The target was a carboxypeptidase regulatory-like domain-containing protein from Planctomycetia.

Target sequence: MVCGCGPKAPYDLAPVSGVVTLDGEPLAGGVVSFQPRADGDVAPGPGSTGRCDKSGQFTLQTIKGEPGAVVGAHHVRIYSHSSDQPVASDDDRAGAPRERVPARYNYQSDLTADVPAAGIEQLQYDLKTEASGDES

Starting nanobody, numbered sequentially along the chain: EVQLVESGGGLVQAGGSLRLSCVASGIDIEFAVMAWYRQPPGNERDWVATIFFDEIVYADSVKGRFTVSRDNAKNTLYLQMNSLEPEDTATYYCWDRFNKIWGQGTLVTVSS

Predicted complex (target, then binder):
């Protein structure tokens, strides 16, 4: 149970940033989730998240707030989450679009990413509300 | 507007347990990155735990003793604190990372 190290994390992190569009429009306020995949019996480390700005750009932090994402393979989910707009009332679930990104990119996602030790800049996610003939 | 209201703090003996609640309005916590922080008297706020969907991570100092959960129907985040120690004495805050909103805090005092 003893780490045997100072402030160093027990996993390797690398910077990850990119941009998300939905039907060609920046996914402002969107949420990107990277969940590291287990590799055998090794604990995969923490997931990372980032919120897309007005240009659709995001930068990941681990769920603990550390910059970057764990080196290795990740399961990726992307949500529209519209938290940068004021909610008109306390009934924030009524009548509002809860999720504009199709389930195949989040709830039912099979998106993946491989984070190299050097990290990734300018990652591109060009999402479509309609399938381009590869919808199963 | 986003509001977070913590409750459940109080005085508890060392070794005891306490459950804190954070009721949210103006956001849907199901899709939020929510965290617990604590501020010991005279110190800065320290991270305790973060939850996003099914993933929960804890600070090493509370791992195995504290458990985070949420009830999406009540839009409420919980912190179950077991095996409390005097060093756990602090004001506990919930935090919405994406909106950068803090609750007012709830004081927990652990006596020896």
């Amino acid at each position: 149970m003893v780490c045997g190290c100072g402030p160093k994390a027990p996993y390797d992190l690398a910077p990850v940033s990119g941009v998300v569009t939905l039907d060609g429009e920046p996914l402002a306020g969107g949420v990107v989730s990277f969940q590291p995949r287990a590799d055998g019996d090794v604990a995969p480390g923490p997931g990372s998240t980032g919120r897309c700005d007005k240009s659709g750009q995001f930068t990941l932090q681990t769920i603990k707030g550390e910059p970057g994402a764990v080196v290795g393979a990740h399961h990726v989910r992307i949500y529209s989450h519209s938290s940068d707009q004021p909610v008109a009332s306390d009934d924030d679930r009524a009548g509002a679009p809860r999720e504009r990104v199709p389930a195949r990119y989040n709830y039912q996602s099979d998106l993946t990413a491989d984070v190299p030790a050097a990290g990734i800049e300018q990652l591109q996610y060009d999402l479509k509300t309609e399938a381009s003939g590869d919808e199963s | 507007e986003v509001q977070l209201v913590e409750s459940g703090g109080g005085l508890v003996q060392a070794g005891g347990s306490l459950r804190l609640s954070c009721v949210a309005s103006g956001i849907d916590i199901e899709f939020a990155v929510m965290a617990w922080y604590r501020q010991p008297p005279g110190n800065e706020r320290d991270w305790v735990a973060t939850i996003f969907f099914d993933e929960i991570v804890y600070a090493d100092s509370v791992k195995g003793r504290f458990t985070v959960s949420r009830d999406n129907a009540k839009n409420t985040l919980y912190l179950q604190m077991n095996s409390l120690e005097p060093e756990d004495t602090a004001t506990y805050y919930c935090w919405d990372r994406f909106n950068k909103i803090w609750g007012q805090g709830t004081l927990v005092t652990v006596s020896s």

All structures and binding outcomes described here were computed, and none was measured in an experiment.

## Trial 1: E55H

In the binder's CDR2, E55 hydrogen-bonded to the target's Q35 and G47 backbone and lay against its I63. E55H was predicted to make the nanobody bind far worse than the starting design. No reliable binding pose emerged, probably because a shorter, largely neutral histidine could not reproduce the carboxylate's hydrogen bonds.

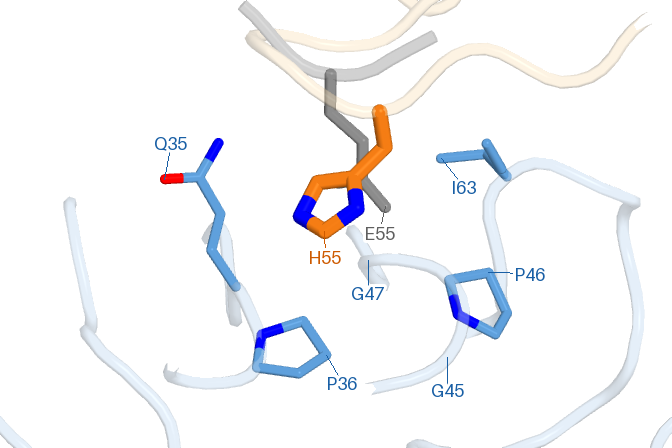
E55H near target Q35, G47 and I63, with the old side chain gray, the new one orange and target residues blue. Here and below, any dashes link polar atoms that lie close in one sampled model; a bond that most other predictions lack is treated as absent in the text.

## Trial 2: F98V

F98, in CDR3, rested on the target's strand residues V31 and R51, and its backbone hydrogen-bonded to R51. Once F98V was made, the predicted grip was far looser than the starting design's. The complex could not be modelled with confidence. Valine keeps the backbone groups, so the likelier loss was the broad ring covering these residues.

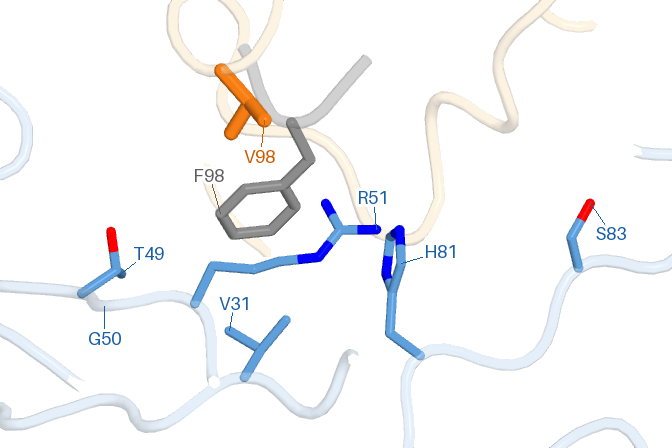
F98V with target V31, T49, G50 and R51.

## Trial 3: R97K

The neighbouring CDR3 residue, R97, hydrogen-bonded to the backbone of target loop residues T62 and I63. The predicted effect of R97K on binding was a large reduction, and the pose became uncertain. Positive charge alone was apparently insufficient: arginine's flat guanidinium group can donate hydrogen bonds to adjacent carbonyls in a geometry that lysine cannot readily match.

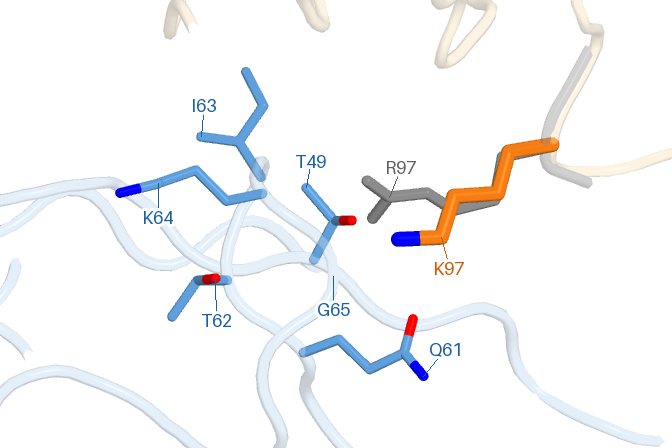
R97K, laid onto the earlier design's pose, beside target T62 and I63.

## Trial 4: F53M/I56T/V57A

Within CDR2, F53 touched the target's Y79, I56 had no steady contact, and V57 sat against the target's I63 and K64. F53M/I56T/V57A made the nanobody a better predicted binder, and this became the best design so far. M53 kept the Y79 contact, while T56 and A57 only grazed I63. Smaller or more flexible side chains may have let the loop settle more easily, but no single mutation could be credited.

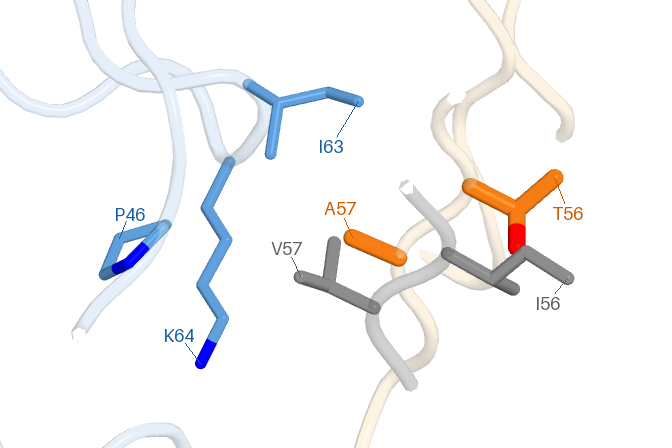
V57A and I56T near target P46, I63 and K64.

## Trial 5: I27W/F31E/A57V

In CDR1, I27 touched the target's S83 and F31 its H81, while A57 in CDR2 brushed its I63. With I27W/F31E/A57V in place, the modelled grip was far looser than that of the best design so far. W27 still met S83, and V57 regained the target's I63 and K64. E31 contacted the target's Y79 and hydrogen-bonded to its Y107, but also approached its E99. Repulsion between these glutamates was a plausible cost, although F31E was not tested alone.

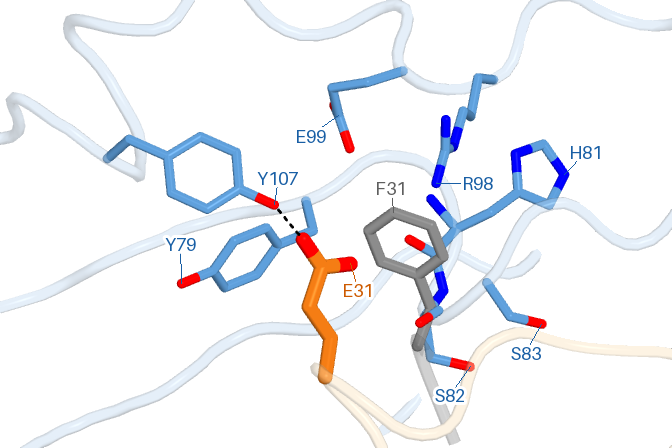
F31E among target Y79, H81, E99 and Y107.

## Trial 6: E55F

In the best design so far, E55 still hydrogen-bonded to the target's G47 backbone and leaned on its I63. Judged against that design, the computed effect of E55F was a large loss of binding, with no dependable pose. Phenylalanine might suit I63 but cannot make the backbone bond. Together with the histidine result, this suggested that the site favored a flexible hydrogen-bond acceptor over a ring.

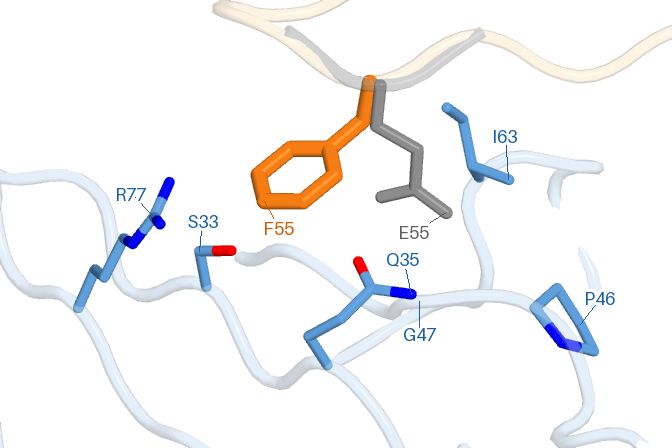
E55F, laid onto the earlier design's pose, near target Q35, G47 and I63.

## Trial 7: T50W/F52Y/F98Y

In CDR2, T50 contacted the target's I63, and F52 covered its strand residues V31, S33 and T49. F98 lay over the target's V31, G50 and R51, with its backbone bond to R51. T50W/F52Y/F98Y was predicted to make binding far worse, and the nanobody could not be placed confidently. Every mutation added bulk to an existing contact, so crowding was plausible, though their separate effects were unknown.

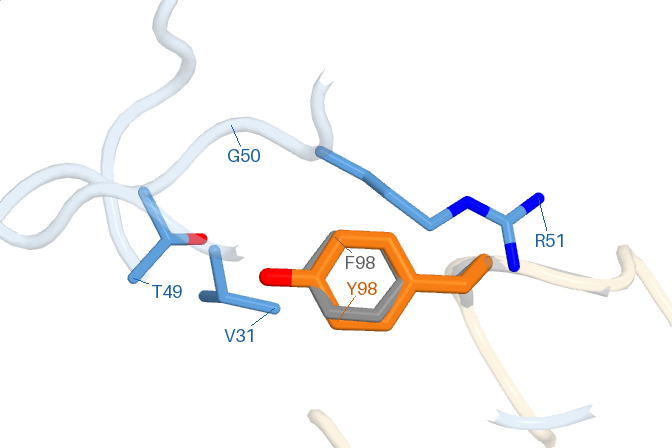
F98Y, laid onto the earlier design's pose, with target V31, T49, G50 and R51.

## Trial 8: R97S

R97 had kept its hydrogen bonds to the target's T62 and I63 backbone. Once R97S was made, the binder was expected to grip more loosely than the best design so far. S97 only skimmed the target's Q61, and the pose shifted. The binder's E55 left G47 and I63 for a salt bridge with the target's R77, and its F31 reached the target's S83. Arginine thus seemed to hold the binder in register, although the contacts did not explain why serine cost less than lysine had.

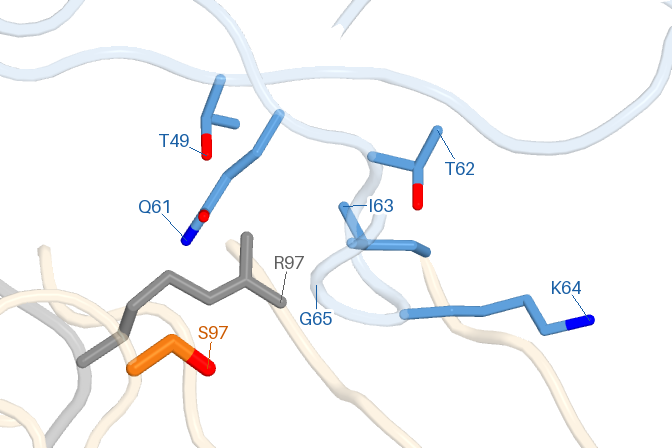
R97S beside target Q61, T62 and I63.

## Trial 9: F52W

F52 lay across the target's V31, S33 and T49. The predicted effect of F52W, judged against the best design so far, was about neutral, and phenylalanine was retained. W52 kept those contacts, reached the target's Y79 and hydrogen-bonded to its S33, while the binder's E55 regained its bond to Q35. The strands evidently had room for a larger ring, but the added contacts brought no clear benefit, perhaps because the polar groups gave up water to form them.

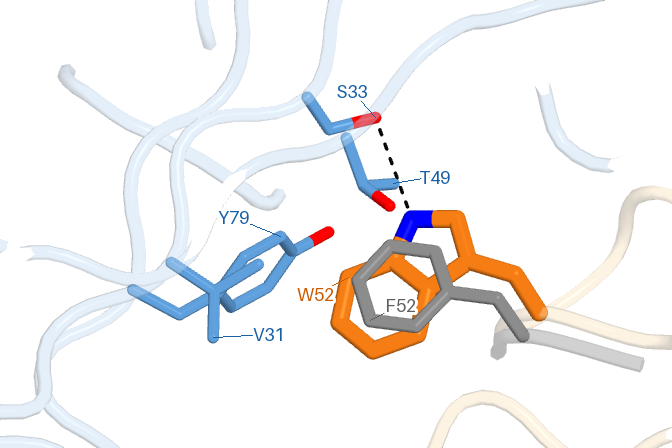
F52W against target V31, S33, T49 and Y79.

## Trial 10: E55D/R97N/N99W

E55 bonded to the target's G47 backbone and touched its I63, and R97 bonded to its T62 and I63 backbone. N99, in CDR3, hydrogen-bonded to the target's S83. E55D/R97N/N99W made the nanobody a far worse predicted binder, with no trustworthy pose. Aspartate and asparagine were probably too short to reach the target backbone, and tryptophan replaced a small polar residue. Any of these could have contributed.

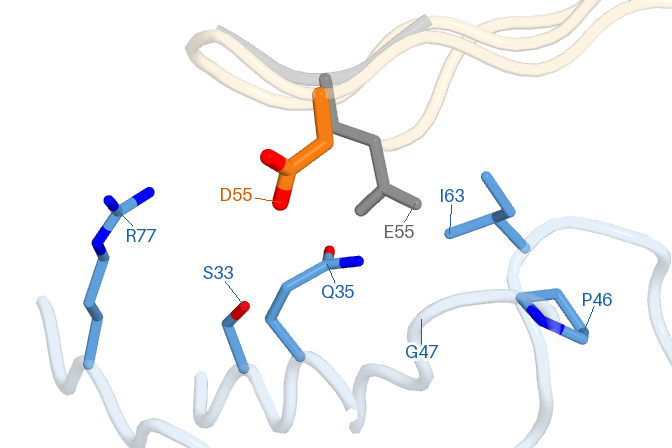
E55D near target Q35, G47, I63 and R77.

## Trial 11: G26F/I27E/T50R

In CDR1, G26 lightly touched the target's S83 and Q85, and I27 rested against S83. T50 adjoined the target's I63. After G26F/I27E/T50R, the computed grip was far looser than that of the best design so far, and the binding arrangement was unresolved. A long, charged arginine may have fitted poorly beside the target's I63 and K64, but losing glycine's flexibility or isoleucine's packing could also have mattered.

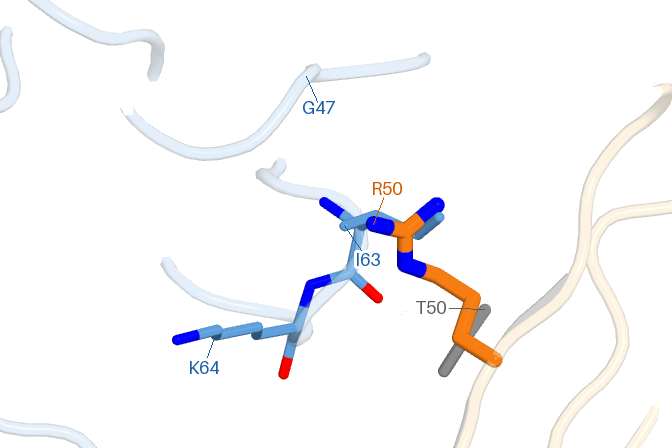
T50R, laid onto the earlier design's pose, near target G47, I63 and K64.

## Trial 12: G26P/T50L/F98M

G26 lay at the edge of the target's S83 and Q85, T50 against its I63, and F98 over its V31, G50 and R51. The modelled effect of G26P/T50L/F98M on binding was a large reduction, without a credible pose. Proline restricts the backbone, leucine is bulkier than threonine, and methionine lacks a flat ring. The result was consistent with a need for phenylalanine at binder position 98, but did not isolate it.

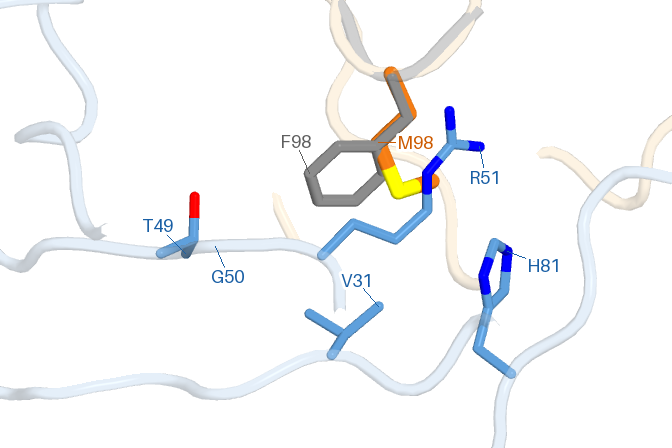
F98M, laid onto the earlier design's pose, with target V31, G50 and R51.

## Trial 13: D54E

D54, in CDR2, made no lasting contact with the target. D54E was predicted to make the nanobody bind better, and it was carried into the new best design so far. E54 had no steady partner either, so the contacts did not explain the gain. The longer side chain kept the negative charge and may have altered the loop's conformational preferences.

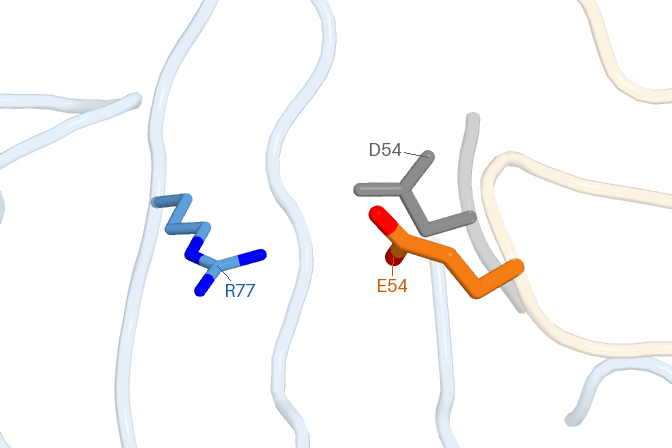
D54E with target R77.

## Trial 14: I51D

I51, between T50 and F52 in CDR2, made only glancing contact with the target's I63. Once I51D was made, the predicted grip was looser than that of the best design so far. D51 touched I63 just as lightly, leaving the loss unexplained by contacts. This position usually faces a nanobody's core, where a charge could have unsettled the support for CDR2.

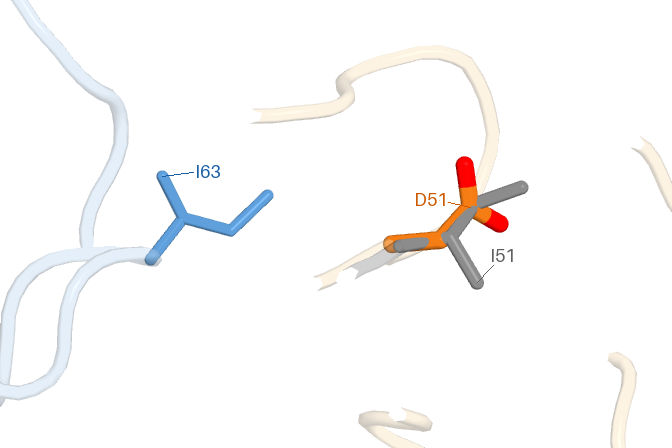
I51D with target I63.

## Trial 15: M34L

M34, in CDR1, had no consistent contact with the target. The predicted effect of M34L on binding was an improvement, and the variant became the best design so far. L34 also stayed clear of the target, so any explanation was indirect. This side chain is typically buried beneath CDR1, and the less flexible leucine may have steadied the loop.

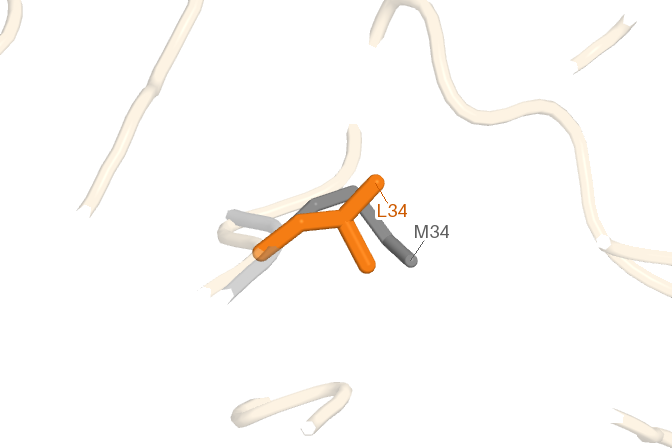
M34L, with no target residue close enough to be drawn.

## Trial 16: F52Y/T56S/A57V

F52 covered the target's V31, S33 and T49, T56 brushed its I63, and A57 by now sat against its I63 and K64. F52Y/T56S/A57V made the nanobody bind far worse in the prediction. Y52 hydrogen-bonded to S33 and touched the target's G47, T49 and I63, but left V31. S56 had no steady contact, and V57 met only I63.

The pose shifted, bringing the binder's F31, E55 and F98 against the target's R77, P46 and T49, respectively. Meanwhile, the binder's D28 and F31 lost the target's H81, and M53 lost its Y79. Since tryptophan had been tolerated at position 52, tyrosine's hydroxyl was a likelier cause than ring size, though the other mutations could have been responsible.

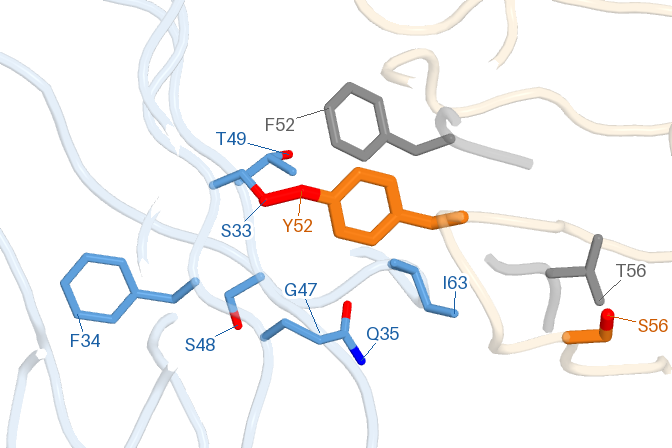
F52Y and T56S near target S33, G47, T49 and I63.

## Trial 17: A57R

A57 fitted against the target's I63 and K64. With A57R made, the binder was expected to grip far more loosely than the best design so far, and no convincing pose was found. Arginine probably crowded a site that had accommodated alanine and valine, while bringing positive charge toward K64.

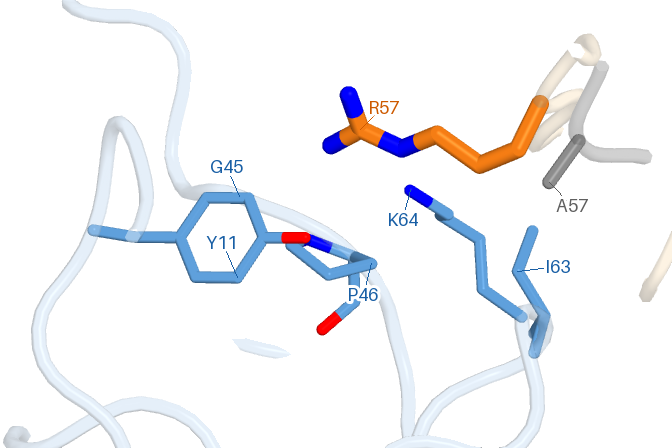
A57R near target P46, I63 and K64.

## The resulting design

The best design overall came from trial 15 and carried M34L/F53M/D54E/I56T/V57A. It was predicted to bind far better than the starting nanobody, with a confidently modelled interface.

Final sequence: EVQLVESGGGLVQAGGSLRLSCVASGIDIEFAVLAWYRQPPGNERDWVATIFMEETAYADSVKGRFTVSRDNAKNTLYLQMNSLEPEDTATYYCWDRFNKIWGQGTLVTVSS

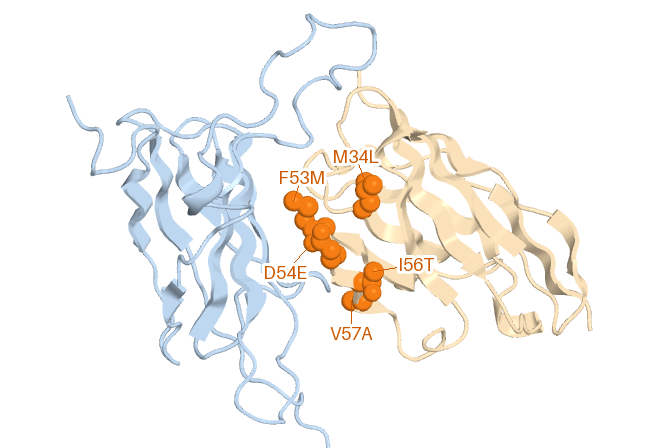
The whole final complex, with the target pale blue, the binder pale orange and side chains that differ from the start as orange spheres.

## What the target favored

The predictions favored a binder that covered the target's strands with aromatic rings and hydrogen-bonded to the backbone of its loops. Single mutations most clearly supported the binder's E55, a long acceptor for target G47; R97, a guanidinium donor to target T62 and I63; and F98, a flat ring over target V31, G50 and R51. At binder position 52, phenylalanine or tryptophan served about equally against target V31, S33 and T49.

Around the target's I63 and K64, the favored design placed the compact T50 and A57 alongside framework W47, although position 50 was never varied alone. The binder's F31 met target Y79 and H81, and M53 met Y79. Its D28 touched H81 and formed a salt bridge with target R98, and its N99 hydrogen-bonded to target R51.

The predictions argued against rings at binder position 55, lysine or serine at 97, valine at 98, arginine at 57 and aspartate at 51. Less certainly, they disfavored added bulk at 50, tyrosine at 52 and an acid at 31, near the target's E99. They favored keeping the central contacts intact and making modest changes around them, such as L34 and E54, neither of which steadily touched the target.